# Designing a helical binder for an exposed β-sheet surface

How does a helix grip a surface that offers so few large side chains? The target is the barrel-sandwich domain-containing membrane fusion protein of an RND efflux pump from Gammaproteobacteria. Its site consists of strands rich in alanine, glycine and valine, bordered by loops and charged residues. A binder must cover this low relief while accommodating the polar groups around it.

Target sequence: MSLLLKQSIKPRRKQCLVLSAMLALLPGCGDNSNSGAGDSESGAGALPMEVQVASVESRSTEATFWAAGVVAPVRRARLGTRQAGSVQEVLVEAGDSVETGQPVLRVDARDLQAALSAARLARQAATTARDTANRNRERFQRLFEQQLIARARLEEVELAAEDARRRLEQAEAELAAIEVNLDYAMLRAPFAGVVSEVLADVGTFVAPGPPLVIFEDRSRLEINAAIGQDTGARLLSGATLQLRAEGVEQRMSGRIQALLPALEQPGVGQRLRLVIDEPPPGLAPGMVVEIKLPAAGSTRGFMVIPDSAVLPRGQLDGVFVVEPDNRGQLRVYLRWISIAPPGDLQVPGRVHVLHGLSVGERVVVGEAVNSLADGQRVRLDGS

Starting binder, 63 residues: SRRERIERIFLREYRRLRRRSDDDDEENDIFLMLQAYYYARRQLDDEEDRRLLLRFFRRFFRR

The predicted pose of the binder on its target:
């Protein structure tokens, strides 16, 4: 059986005025106490109004749940010394902002400073010796060209110049090595960020190993969570998940950075790591947040009808439900319903019904809704 | 009490996970807390219990 979609041409306005005009038709004198509403239904030749219907449909969406995650900075550095010694200066305090390469702490390098002075003097002496040996070589080269000395004598002076050159290279290498070690006495920020803790005081002896300054890049934040293998299988790398936190009213989302494998325990298979590239005010490392995740193997059902079936009446919404009467003839009955506010579950051209209908019921759609009355006989468009 | 039952469920899971881990690293401990939360939440059917668990977890994590 094919249903034909029928174009209806109906007046859209003044429906109350039309009803008022029909009420002015009193078929008899005012002495009759008959029930005027029955006349239109007792007529054997009256044609029922033709209507189009739609069934109340069930639609599903993926169910969700909220899991816990913990906020961390995107980078955290634990700065320690490469040189043992006493702390000479501390150039930062907890809470300070710093730039990449900014000095934060100096270790006393008195022995290296003394070595630097000695190495500079040694390089200077070797430079002078090299210059002198080169002038001597040039002089003896000219004497040899004039045939005033033996070649063996020139070779002696050439060897002495080469030795002086090598000693200068050694002095330069020693100076460079000391300069590198002095650089290690200064602790510097590896990236721009905030000093979280300062664990060393001026005058305290420090050694390689323990951290002296703790340092965080809070320009972006991470969220870490434990999730089940089945939940992780539903997530796409790079996708965005909704977040919420107590005390943060702004909408938040995080991008999946990593799903790290975890082990064979029932129900927990993976570490989830999200990144928040522009964290809202009030979100800080150490906070607990909730992450909106898909629920495994579950979908939420909800009822939808075409929006053209809805008859708004002030603060109420109605529909006309089509049901057969005792004689098998189709009638419509006005039913009041509850409709969900617009939200993330919107389906184009449809509304979400909360209460008042059941799946499989038929409702009138289209402009005919505006022309019907409760209890009216109808027929489906079947031609 | 209801609150005490929920806290006991979480602490049992956390102690179980802690005993199986040889690693005392702070980052590992945070992950064990998150795993304990995940396991404890799965044992709860009621949304009020889940809200109480989250409230407890926030306090526990800050310690």

All structures and binding outcomes here are computer predictions rather than measurements. Each variant is made from, and compared with, the best design so far, called the template.

## Helix 2 along the strands and loops

Binder Arg41 hydrogen-bonds to the backbone of target Trp66. What is the verdict on arginine 41 to glutamine: tighter, looser or the same binding?

Prediction: Tighter, and this variant becomes the template. Gln41 keeps the hydrogen bond. A shorter, neutral side chain may make it at less cost in lost flexibility, though the contacts alone do not explain the gain.

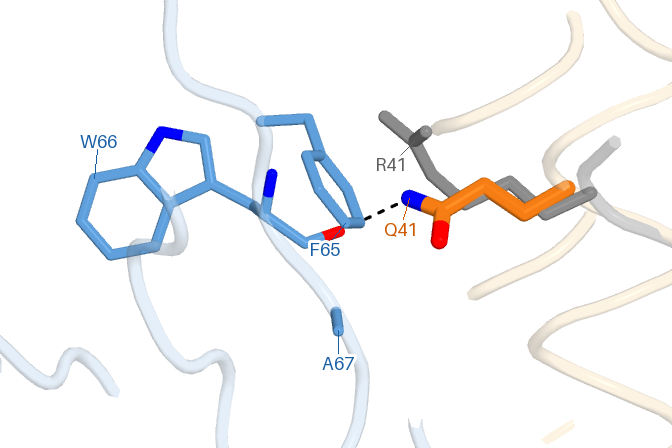
Arginine 41 to glutamine beside target Phe65, Trp66 and Ala67, with the old side chain gray, the new one orange and target residues blue. Here and below, any dashes link polar atoms that lie close in one sampled model; the discussion ignores those that don't recur across predictions.

Binder Tyr38 lies against target Phe65, Ile227 and Gly228, and hydrogen-bonds to the Gly228 backbone. Is tyrosine 38 to histidine good or bad for binding?

Prediction: Neither, so the template stays. The binder shifts, and His38 touches only Ile227. The tyrosine's hydrogen bond seems dispensable, perhaps because the new position compensates.

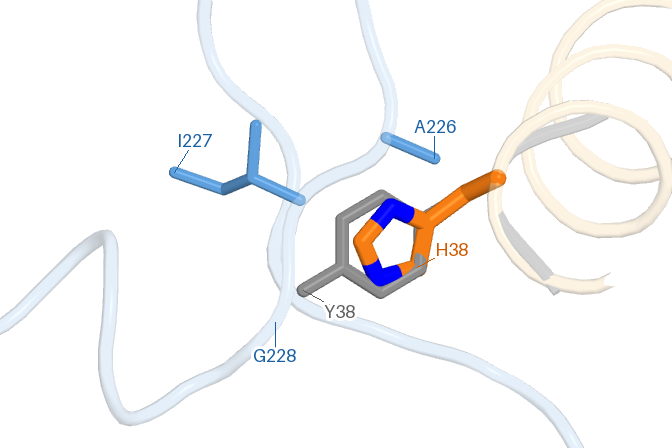
Tyrosine 38 to histidine near target Ala226, Ile227 and Gly228, with the old binder superimposed on the new pose.

Binder Phe31 contacts target Ala226, Ala262, Gln270 and Arg271, while Tyr38 still reaches Phe65, Ile227 and Gly228. Does phenylalanine 31 to tryptophan, together with tyrosine 38 to histidine, make the binder less effective?

Prediction: No, more effective, and both mutations enter the template. The binder shifts, setting Trp31 against Ala226, Val268 and Arg271. His38 meets Ala226 and Ile227 and hydrogen-bonds to the Gly267 backbone. Elsewhere, binder Glu26 gains a salt bridge to target Arg76, Leu34 reaches target Asn224 and Phe57 reaches target Val70, while Gln35 leaves target Ala226. Since histidine alone changes little, the broader tryptophan ring probably matters, either by itself or in partnership with it.

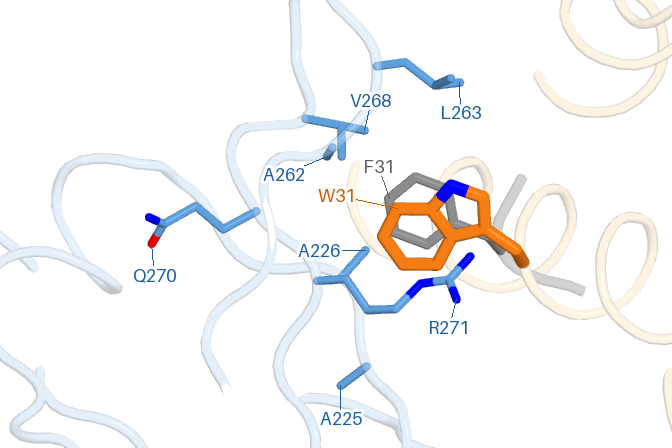
Phenylalanine 31 to tryptophan among target Ala226, Ala262, Val268, Gln270 and Arg271.

Binder Arg42 only grazes target Gly267. Is the arginine 42 to glutamate variant going to bind worse?

Prediction: No, about equally, and the template is unchanged. Glu42 makes no lasting contact, so this position is probably too peripheral for a charge reversal to matter.

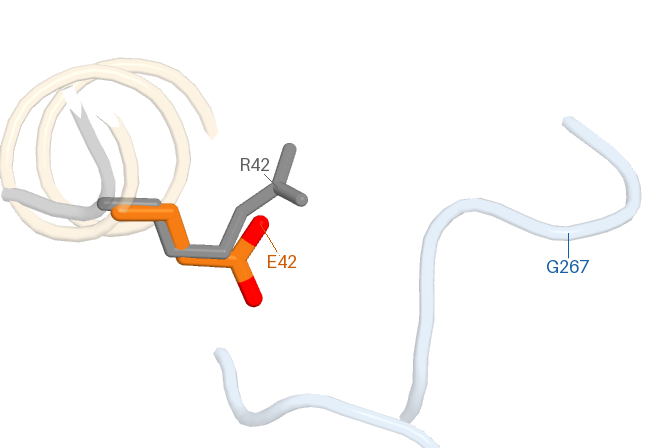
Arginine 42 to glutamate near target Gly267.

## Where helices 2 and 3 cover the sheet

Binder Arg58 forms a salt bridge with target Glu246 and touches Val288. Binder Phe61 covers target Val70, Gly286 and Val288. Is a variant with arginine 58 to tyrosine and phenylalanine 61 to tyrosine likely to gain or lose affinity?

Prediction: Likely to lose affinity, so neither mutation is kept. Tyr58 and Tyr61 hydrogen-bond to the backbones of Val288 and Gly286 respectively, and binder Tyr37 gains contact with target Ala67, but the salt bridge disappears. The new bonds may not repay the cost of stripping water from the hydroxyls, although the loss cannot be assigned to either mutation.

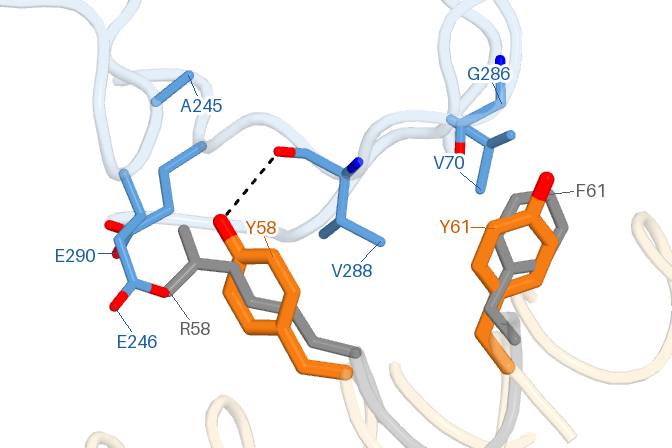
Arginine 58 to tyrosine and phenylalanine 61 to tyrosine near target Val70, Glu246, Gly286, Val288 and Glu290.

Binder Ile30 rests on target Val70, and binder Leu54 on target Glu290. What would you expect from isoleucine 30 to glycine combined with leucine 54 to glutamine?

Prediction: Expect much weaker binding, and the template stands. No reliable bound arrangement emerges. Glycine removes a side chain and tends to destabilize helices, while glutamine makes a nonpolar position polar. Either or both could be responsible.

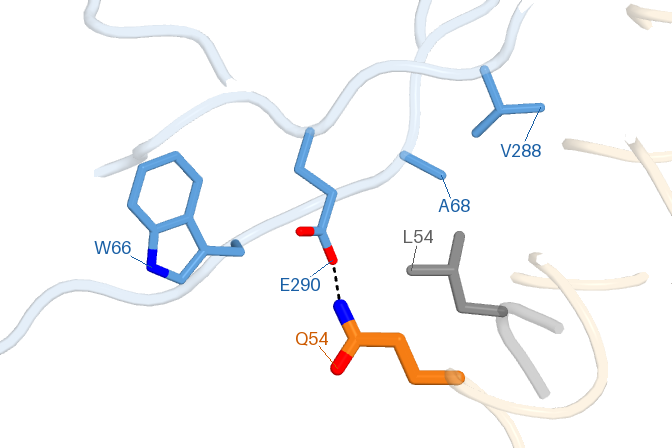
Leucine 54 to glutamine near target Trp66, Ala68, Val288 and Glu290.

Binder Tyr37 sits against target Ala68. Does tyrosine 37 to serine give tighter, looser or the same binding?

Prediction: About the same, so Tyr37 stays. Ser37 hardly reaches Ala68, but binder Leu54 now contacts target Trp66, Ala67 and Ala68, possibly making up for the missing ring.

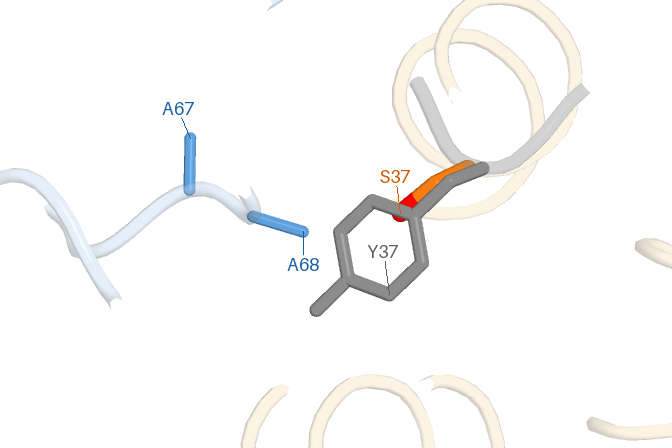
Tyrosine 37 to serine beside target Ala67 and Ala68.

Binder Leu34 covers target Gly69, Val70, Asn224 and Ala225, while binder Phe57 covers target Ala68, Val70 and Val288. Are leucine 34 to valine and phenylalanine 57 to valine, taken together, good or bad for binding?

Prediction: Very bad, and the variant is dropped. The binder has no dependable placement on the target. Valines may be too short to reach such small target residues, and they also suit helices less well. The two mutations' separate effects are unknown.

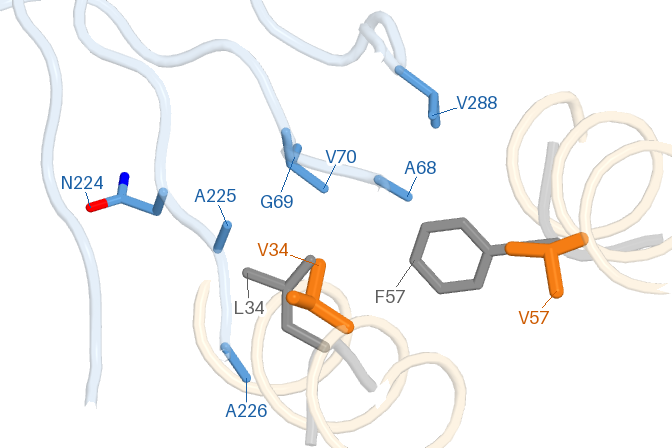
Leucine 34 to valine and phenylalanine 57 to valine over target Ala68, Gly69, Val70, Asn224, Ala225 and Val288.

Binder Leu54 touches target Glu290, and binder Phe61 spans target Val70, Gly286 and Val288. Does leucine 54 to isoleucine, with phenylalanine 61 to valine, make the binder less effective?

Prediction: No, more effective, and this becomes the template. Ile54 stays against Glu290, and Val61 keeps Val70 and Val288 but gives up Gly286. Compact nonpolar side chains might let helix 3 settle more comfortably, but the contacts show no clear cause, and neither mutation is tested alone.

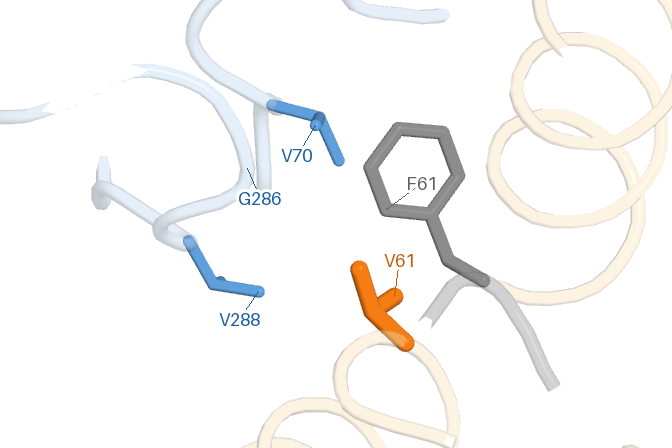
Phenylalanine 61 to valine near target Val70, Gly286 and Val288.

## The polar rim and its neighbors

Binder Arg58 now forms salt bridges with target Glu246 and Glu290, besides touching Val288. Is the arginine 58 to valine variant going to bind worse?

Prediction: No, about equally, and the template retains Arg58. Val58 touches only Val288. The salt bridges apparently add little overall, as is common where water competes for charged groups.

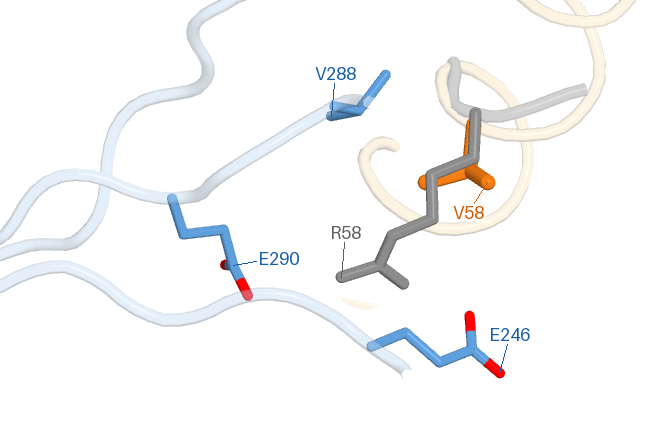
Arginine 58 to valine beside target Glu246, Val288 and Glu290.

Binder Tyr37 contacts target Ala68, while binder Gln41 lies against target Phe65 and hydrogen-bonds to the Trp66 backbone. Would tyrosine 37 to glutamine plus glutamine 41 to leucine gain or lose affinity?

Prediction: Likely neither, so the template holds. Gln37 touches Ala68 and hydrogen-bonds to its backbone. Leu41 loses the Trp66 bond but meets target Ala67, as does binder Ile54. One backbone bond may be replacing another.

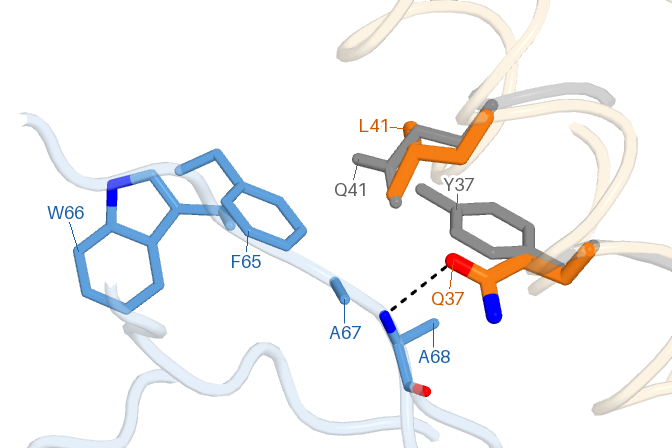
Tyrosine 37 to glutamine and glutamine 41 to leucine along target Phe65, Trp66, Ala67 and Ala68.

Binder Ile30 touches target Val70, and binder Arg58 contacts target Glu246, Val288 and Glu290. What would you expect from isoleucine 30 to valine with arginine 58 to valine?

Prediction: Expect roughly unchanged binding, with neither mutation adopted. Val30 still reaches Val70, and Val58 keeps only Val288. Since Val58 alone makes little difference, a slightly smaller nonpolar residue seems sufficient at position 30.

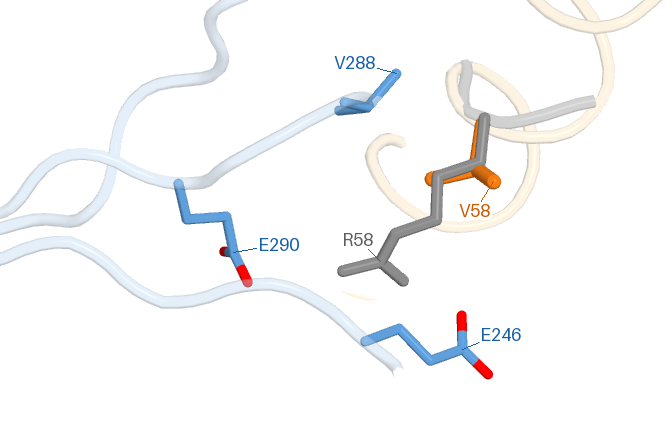
Arginine 58 to valine, in the variant that also carries Val30, near target Glu246, Val288 and Glu290.

Binder Asp45 sits in a loop without persistent target contact. What is the verdict on aspartate 45 to serine: tighter, looser or the same?

Prediction: About the same, and the template keeps Asp45. Ser45 is equally unengaged, which probably explains why removing the charge matters so little.

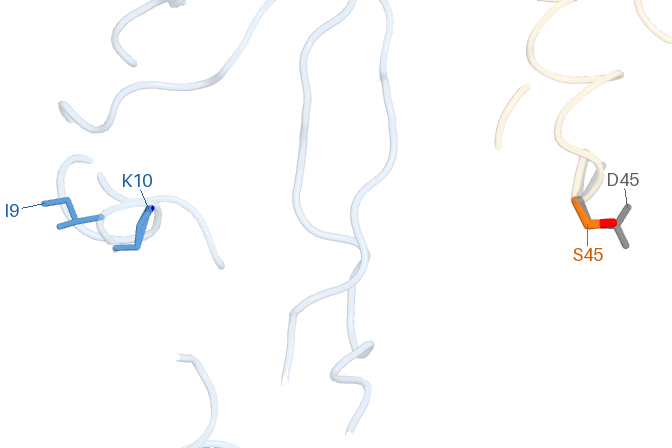
Aspartate 45 to serine, shown with target Ile9 and Lys10.

## What this target asks of a binder

The best design carries Trp31, His38, Gln41, Ile54 and Val61. It is predicted to bind far better than the starting binder, with a confidently modelled interface.

Final sequence: SRRERIERIFLREYRRLRRRSDDDDEENDIWLMLQAYHYAQRQLDDEEDRRLLIRFFRRFVRR

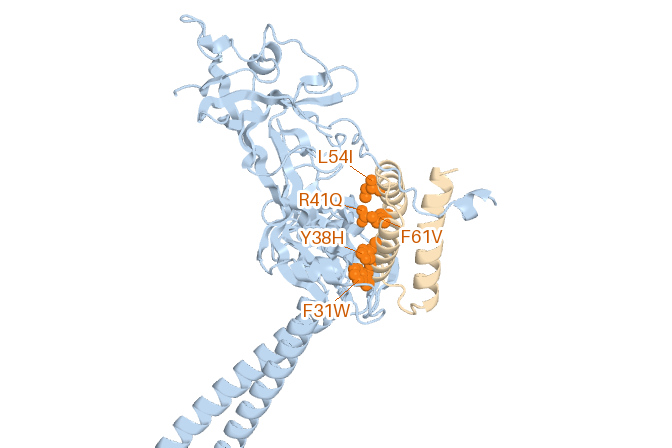
The final complex, with the target pale blue, the binder pale orange and side chains that differ from the start as orange spheres.

The predictions favor a nonpolar center, with binder Leu34 and Phe57 reaching the small residues around target Val70. Beside them, isoleucine or valine suits position 30, and Ile54 with Val61 suits helix 3. Toward the target's loops, they favor Trp31 against Ala226 and Arg271, paired with His38, which in the final model hydrogen-bonds to the Val268 backbone. Glutamine is preferred to arginine at binder position 41, beside the target's Trp66 backbone.

Binder positions 37, 42 and 45 tolerate the replacements tried, and position 58 accepts valine despite losing its salt bridges. The combinations to avoid are valines at 34 and 57, glycine at 30 with glutamine at 54, and tyrosines at 58 and 61. Overall, predicted binding appears to depend more on well-fitted nonpolar packing than on added hydrogen bonds or charge pairs.